# Variants of a minibinder against an actinomycete acyl carrier protein

Target sequence: MTQVMSNRMNELREVVAEVLEVEPEEITETSHFVDDHDADSLRAIEILARLEKMYKIEIPQTELPKMENLRAVHDVVKQYAGWQD

Starting binder sequence: SPDLELDREIMRRLRPIAEQAEREVRAAARAALAGMPDEEGERETRRIVAVQAAPILYIYYRQLLRELQ

Co-folded model of the target and the binder:
């Protein structure tokens, strides 16, 4: 359980860091993409698009307001990709 | 790769649309937050802009995805 969550969290961190143009180590589970990493609406769409392709899922746009940090992104992707704890 | 090139092209086309949508949302947010201290108001404005412009961009993103595939 812990190793699987760590691997998936690391995958998400790498994608988000690439889109936000920061080092992965700068992103914590709770750092705020807008406040701490200068995200805007275009970066939000880039993140969404990358996650949908990576996991072959469709994430409704109504989830975007929730996806403010890495923990929230993980929870949303888990829901739509069907990840098991 | 073709998928990465497609994504880059879509984001390139979205950028001017995002800038315009964000300007419009920002103007409304600043008016709504006029009584808030400057630094706090600017942080909240950035949050509002990021969240509220995204649905607008999602419509264009889907349209571009259909057109460019």

The 69-residue binder laid two helices across a largely helical site on the acyl carrier protein. Target L42, I45, L48 and A49 formed a hydrophobic centre, bordered by target D35, D40, S41, K53, E58 and Q61. All structures and binding effects here were computed, not measured. Residues belong to the binder unless assigned to the target.

## M11→Y/L14→N

In the starting design, the initial lead, M11 lay against target L42, I45 and E46, and L14 against target L42. The variant's predicted affinity was far lower. No reliable pose emerged. A bulkier ring or a polar amide may have disrupted this first-helix packing.

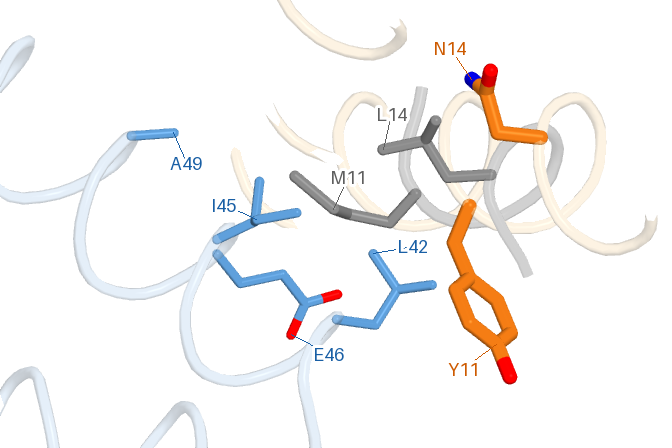
M11→Y/L14→N near target L42, I45, E46 and A49, with old side chains gray, new ones orange and target residues blue. Dashes in these pictures mark polar contacts in a single prediction; a bond that most other predictions lack is treated as absent in the text.

## L57→K/Y58→H

On the second helix, L57 contacted target S41, L42 and I45, and Y58 met target I45, L48 and Q61. With these changes, modelled binding deteriorated sharply. The binder could not be placed confidently, plausibly because charged or polar side chains suited the hydrophobic centre poorly.

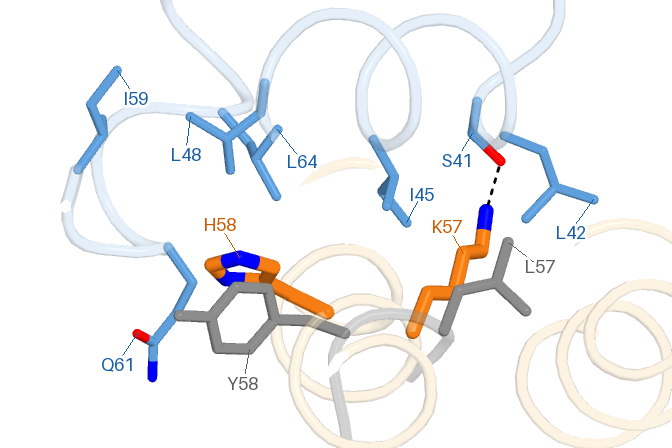
L57→K/Y58→H near target L42, I45, L48 and Q61.

## I59→P

I59, in the second helix, had no persistent target contact. Checked in silico, the change looked like a large upgrade. Proline only grazed target Q61, but A54 now met target S41. Y58 left target I45, gaining contact with target P60 and a hydrogen bond to the target I59 backbone. Proline may have bent the helix and repositioned its neighbours. This variant became the current lead.

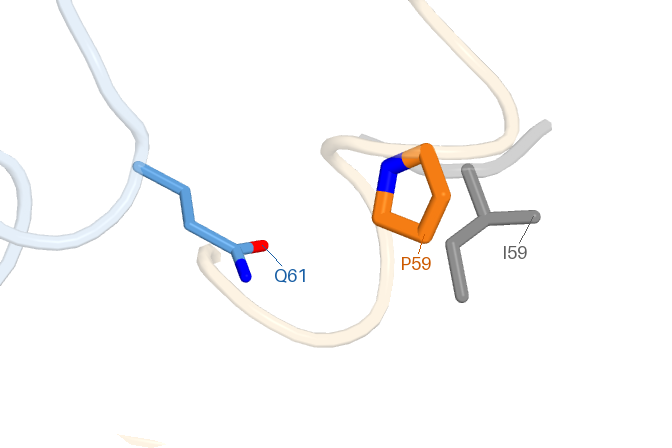
I59→P near target Q61.

## L14→W/A53→T

L14 rested on target L42, while second-helix A53 brushed target S41. Against the current lead, predicted binding was judged far worse. No dependable pose resulted, and either larger side chain could have crowded the interface.

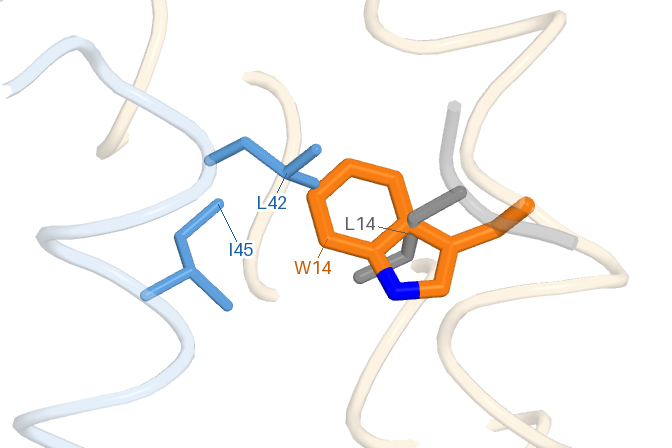
L14→W near target L42 and I45.

## V51→W

V51, in the second helix, sat against target P65. With tryptophan there, binding was expected to decrease relative to the current lead. W51 kept that contact, A18 reached target L42 and Y58 regained target I45, while D7 lost its packing against target K53. These shifts did not clearly explain the decline.

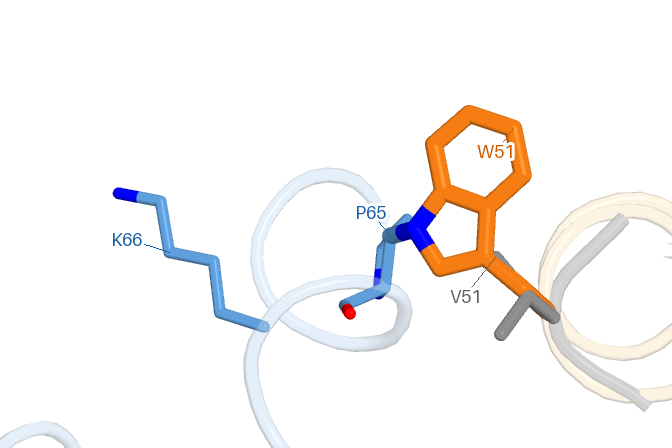
V51→W near target P65 and K66.

## M11→I/Y61→W

M11 touched target L42, I45 and E46. Second-helix Y61 covered target I45, L48 and A49 and hydrogen-bonded to target E52. The variant's computed affinity appeared higher than the current lead's. I11 retained target L42 and E46, while W61 kept the hydrophobic contacts and replaced the hydrogen bond with packing. The broader ring may have covered this surface better, although neither change was tested alone. Both were carried forward.

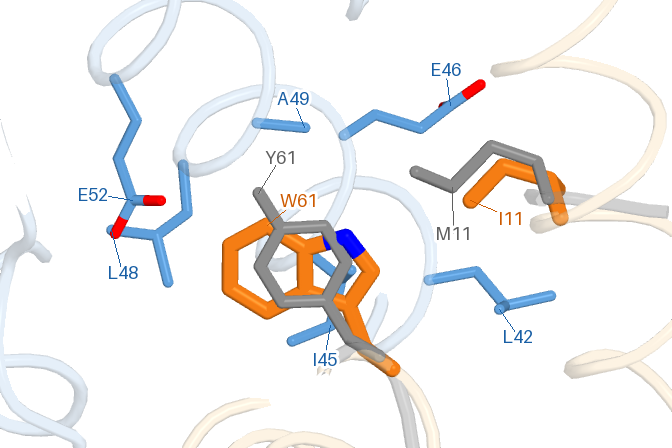
M11→I/Y61→W near target L42, I45, E46, L48, A49 and E52.

## A50→P

A50, in the second helix, nestled against target V34 and D40. Predicted binding deteriorated greatly with this change. Proline kept both contacts, but P55 lost its backbone hydrogen bond to target Q61, L57 left target S41, and the salt bridge to target K53 passed from D7 to D3. Lacking an amide hydrogen, proline probably distorted the helix unfavourably here.

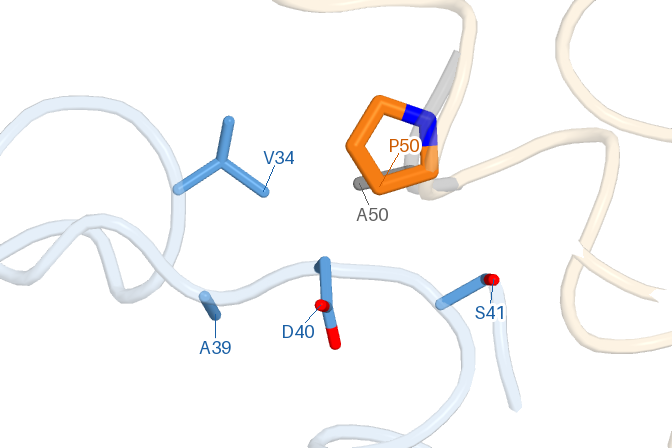
A50→P near target V34, A39, D40 and S41.

## R47→E/A50→M

Second-helix R47 touched target H32 and formed a salt bridge with target D35; A50 met target V34 and D40. In silico, the pair looked like a major downgrade. E47 lost the bridge and lay near the like-charged target E68, although R46 now paired with target D35. M50 contacted target V34 and A44. Repulsion, added bulk or both may have been responsible.

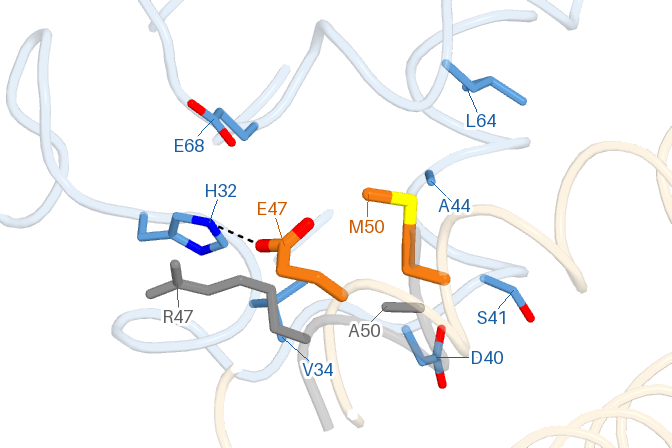
R47→E/A50→M near target H32, V34, D40, A44 and E68.

## L57→R

L57 spanned target S41, L42 and I45. Compared with the current lead, the variant was judged far worse in modelled binding. Its pose was uncertain, as with the earlier lysine-containing pair, suggesting that this largely nonpolar spot could not accommodate a long, charged side chain.

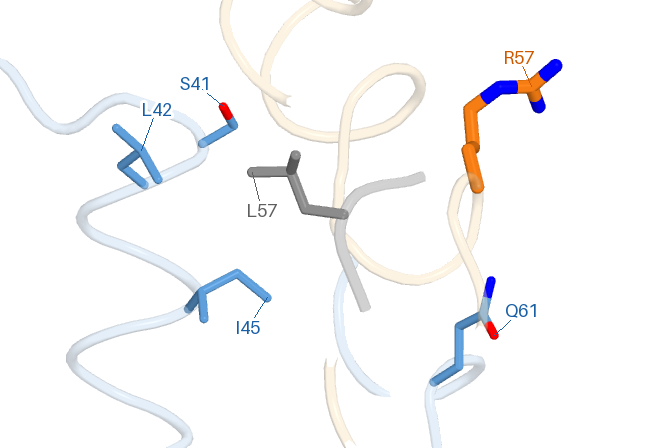
L57→R, overlaid on the lead's pose, near target S41, L42, I45 and Q61.

## A53→N

A53 made only glancing contact with target S41. Once asparagine replaced it, binding was expected to fall steeply. N53 still only skimmed that serine, while E22 lost its hydrogen bond to the target S41 backbone, I11 left target E46, and D7 approached that same acidic residue. The extra bulk may have displaced the first helix.

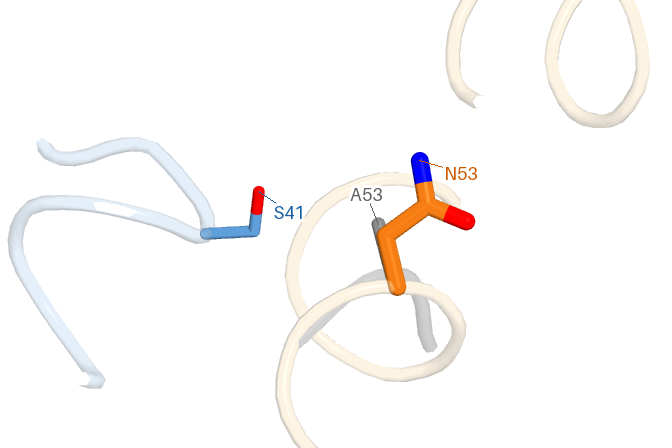
A53→N near target S41.

## D3→E/L14→D

First-helix D3 lightly touched target K53, and L14 leaned on target L42. Predicted affinity appeared far below the current lead's. No trustworthy pose was obtained. A carboxylate beside target L42 seemed the likelier cause, although L14 was never changed alone.

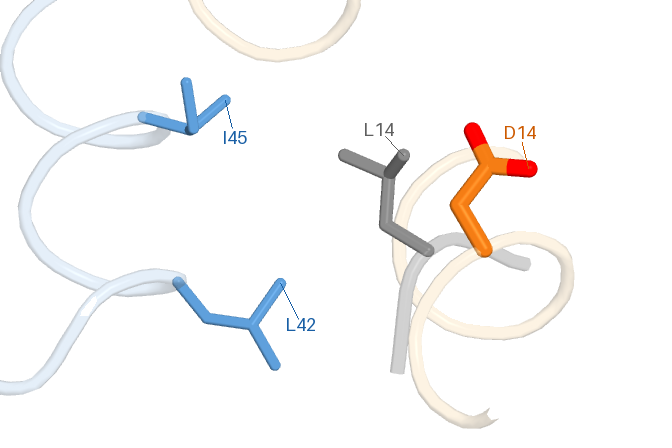
L14→D, overlaid on the lead's pose, near target L42 and I45.

## A54→V/R62→H

On the second helix, A54 touched target S41, and R62 formed salt bridges with target E52 and E58. Modelled binding held roughly steady. V54 added contacts with target I45 and L64, whereas H62 made no lasting contact. Better packing may have offset the lost bridges. Neither change was kept.

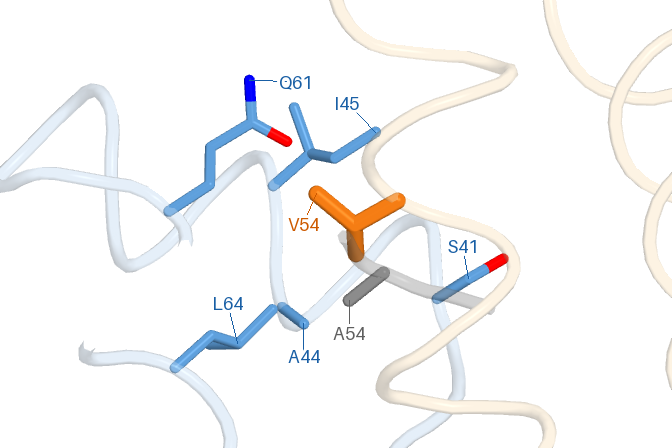
A54→V near target S41, I45 and L64.

## A18→E/Y58→K

First-helix A18 touched target L42. Y58 contacted target L48, P60, Q61 and L64 and hydrogen-bonded to the target I59 backbone. Computationally, the pair looked like a substantial downgrade. K58 gained a salt bridge with target E52 but lost the backbone bond and target P60, while E18 sat near the acidic target D40. The new bridge apparently could not make up for the missing ring, the repulsion or both.

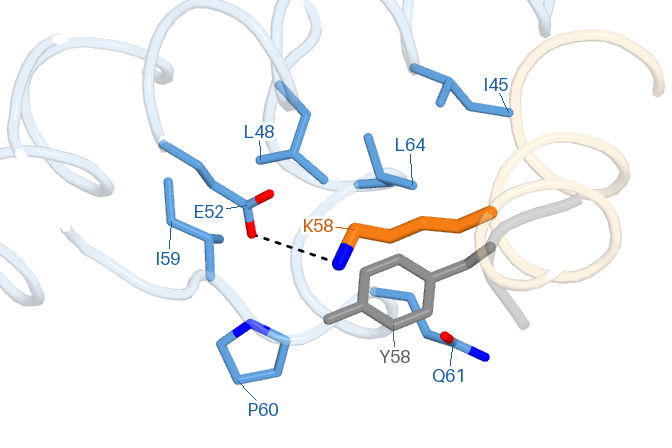
Y58→K near target L48, E52, I59, P60, Q61 and L64.

## I11→V/A53→Q

I11 lay against target L42 and E46, and A53 just reached target S41. Predicted binding was judged far worse than the current lead's. V11 lost target E46. Q53 hydrogen-bonded to target S41, but E22 lost its bonds to that serine. As with asparagine, a larger residue at 53 may have dislodged E22, and the shorter valine may have contributed.

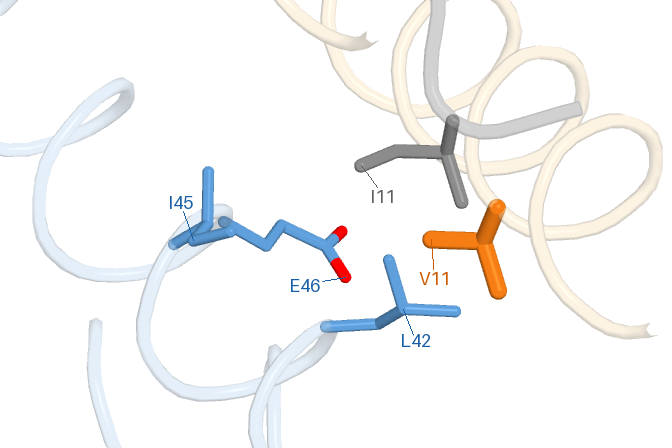
I11→V near target L42, I45 and E46.

## D7→I/P55→Q

First-helix D7 formed a salt bridge with target K53. Second-helix P55 touched target Q61 and hydrogen-bonded to it through the binder backbone. With both replaced, binding was expected to increase over the current lead. I7 packed against target A49 and R50. Q55 kept the backbone bond, added a side-chain bond to target Q61 and reached target L64 and P65. Either set of contacts could have outweighed the lost bridge. Both changes were carried forward.

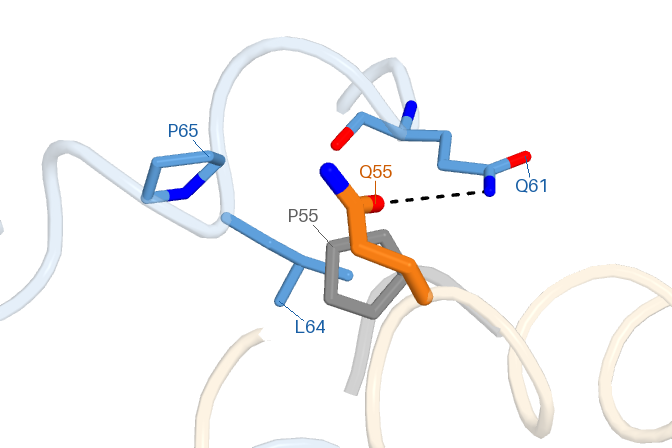
P55→Q near target Q61, L64 and P65.

## R46→Y/R62→W

Second-helix R46 grazed target V34, and R62 paired with target E52 and E58. Here, predicted binding deteriorated severely. Y46 packed against target V34 and hydrogen-bonded to the backbone of target D38 and A39. W62 touched target E58 without the salt bridges, L14 left target L42, and Q55 lost its backbone bond to target Q61. Because the H62 variant had lost the same bridges without a net penalty, disturbance from the bulky rings may also have mattered.

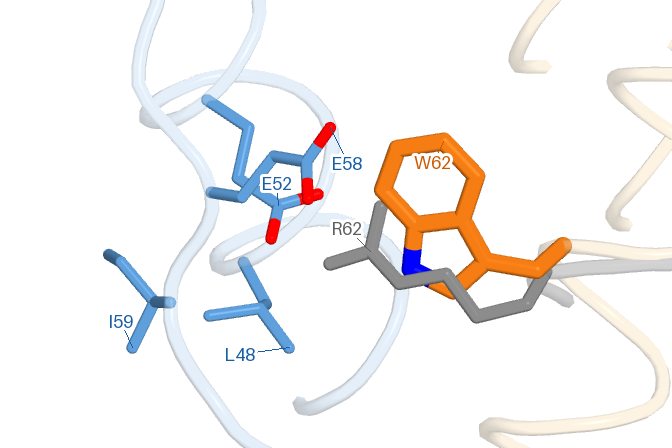
R62→W near target L48, E52, E58 and I59.

## The final design and what the predictions favored

The best design carried D7→I/M11→I/P55→Q/I59→P/Y61→W. It was predicted to bind far better than the start, with a confidently modelled interface.

Final binder sequence: SPDLELIREIIRRLRPIAEQAEREVRAAARAALAGMPDEEGERETRRIVAVQAAQILYPYWRQLLRELQ

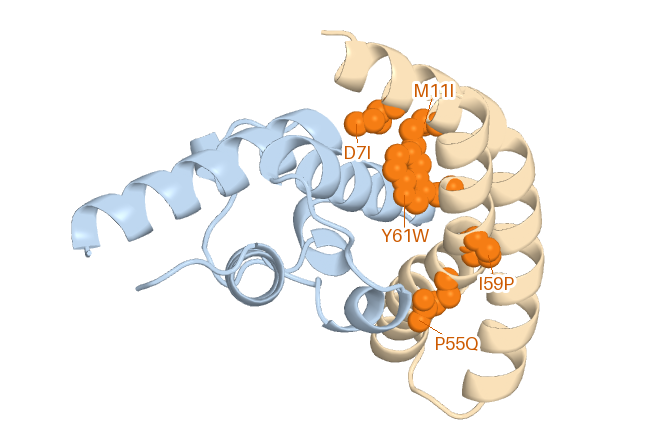
The final complex, with the target pale blue, the binder pale orange and side chains differing from the start as orange spheres.

The predictions favored nonpolar cover for target L42, I45, L48 and A49, supplied by aliphatic I7, I11, L14 and L57 and aromatic Y58 and W61. Around this centre, E22, Q55 and Y58 hydrogen-bonded to target S41, Q61 and the I59 backbone, respectively, while basic R47 and R62 met the target's acidic edges. Proline at 59 gave the only gain traceable to a single change, probably by reshaping the helix.

The predictions disfavored arginine at 57, proline at 50, tryptophan at 51 and asparagine at 53, where a residue as small as alanine seemed preferable. Paired changes argued, less directly, against replacing L14 or Y58 and against placing acids at 18 or 47, close to the target's own carboxylates.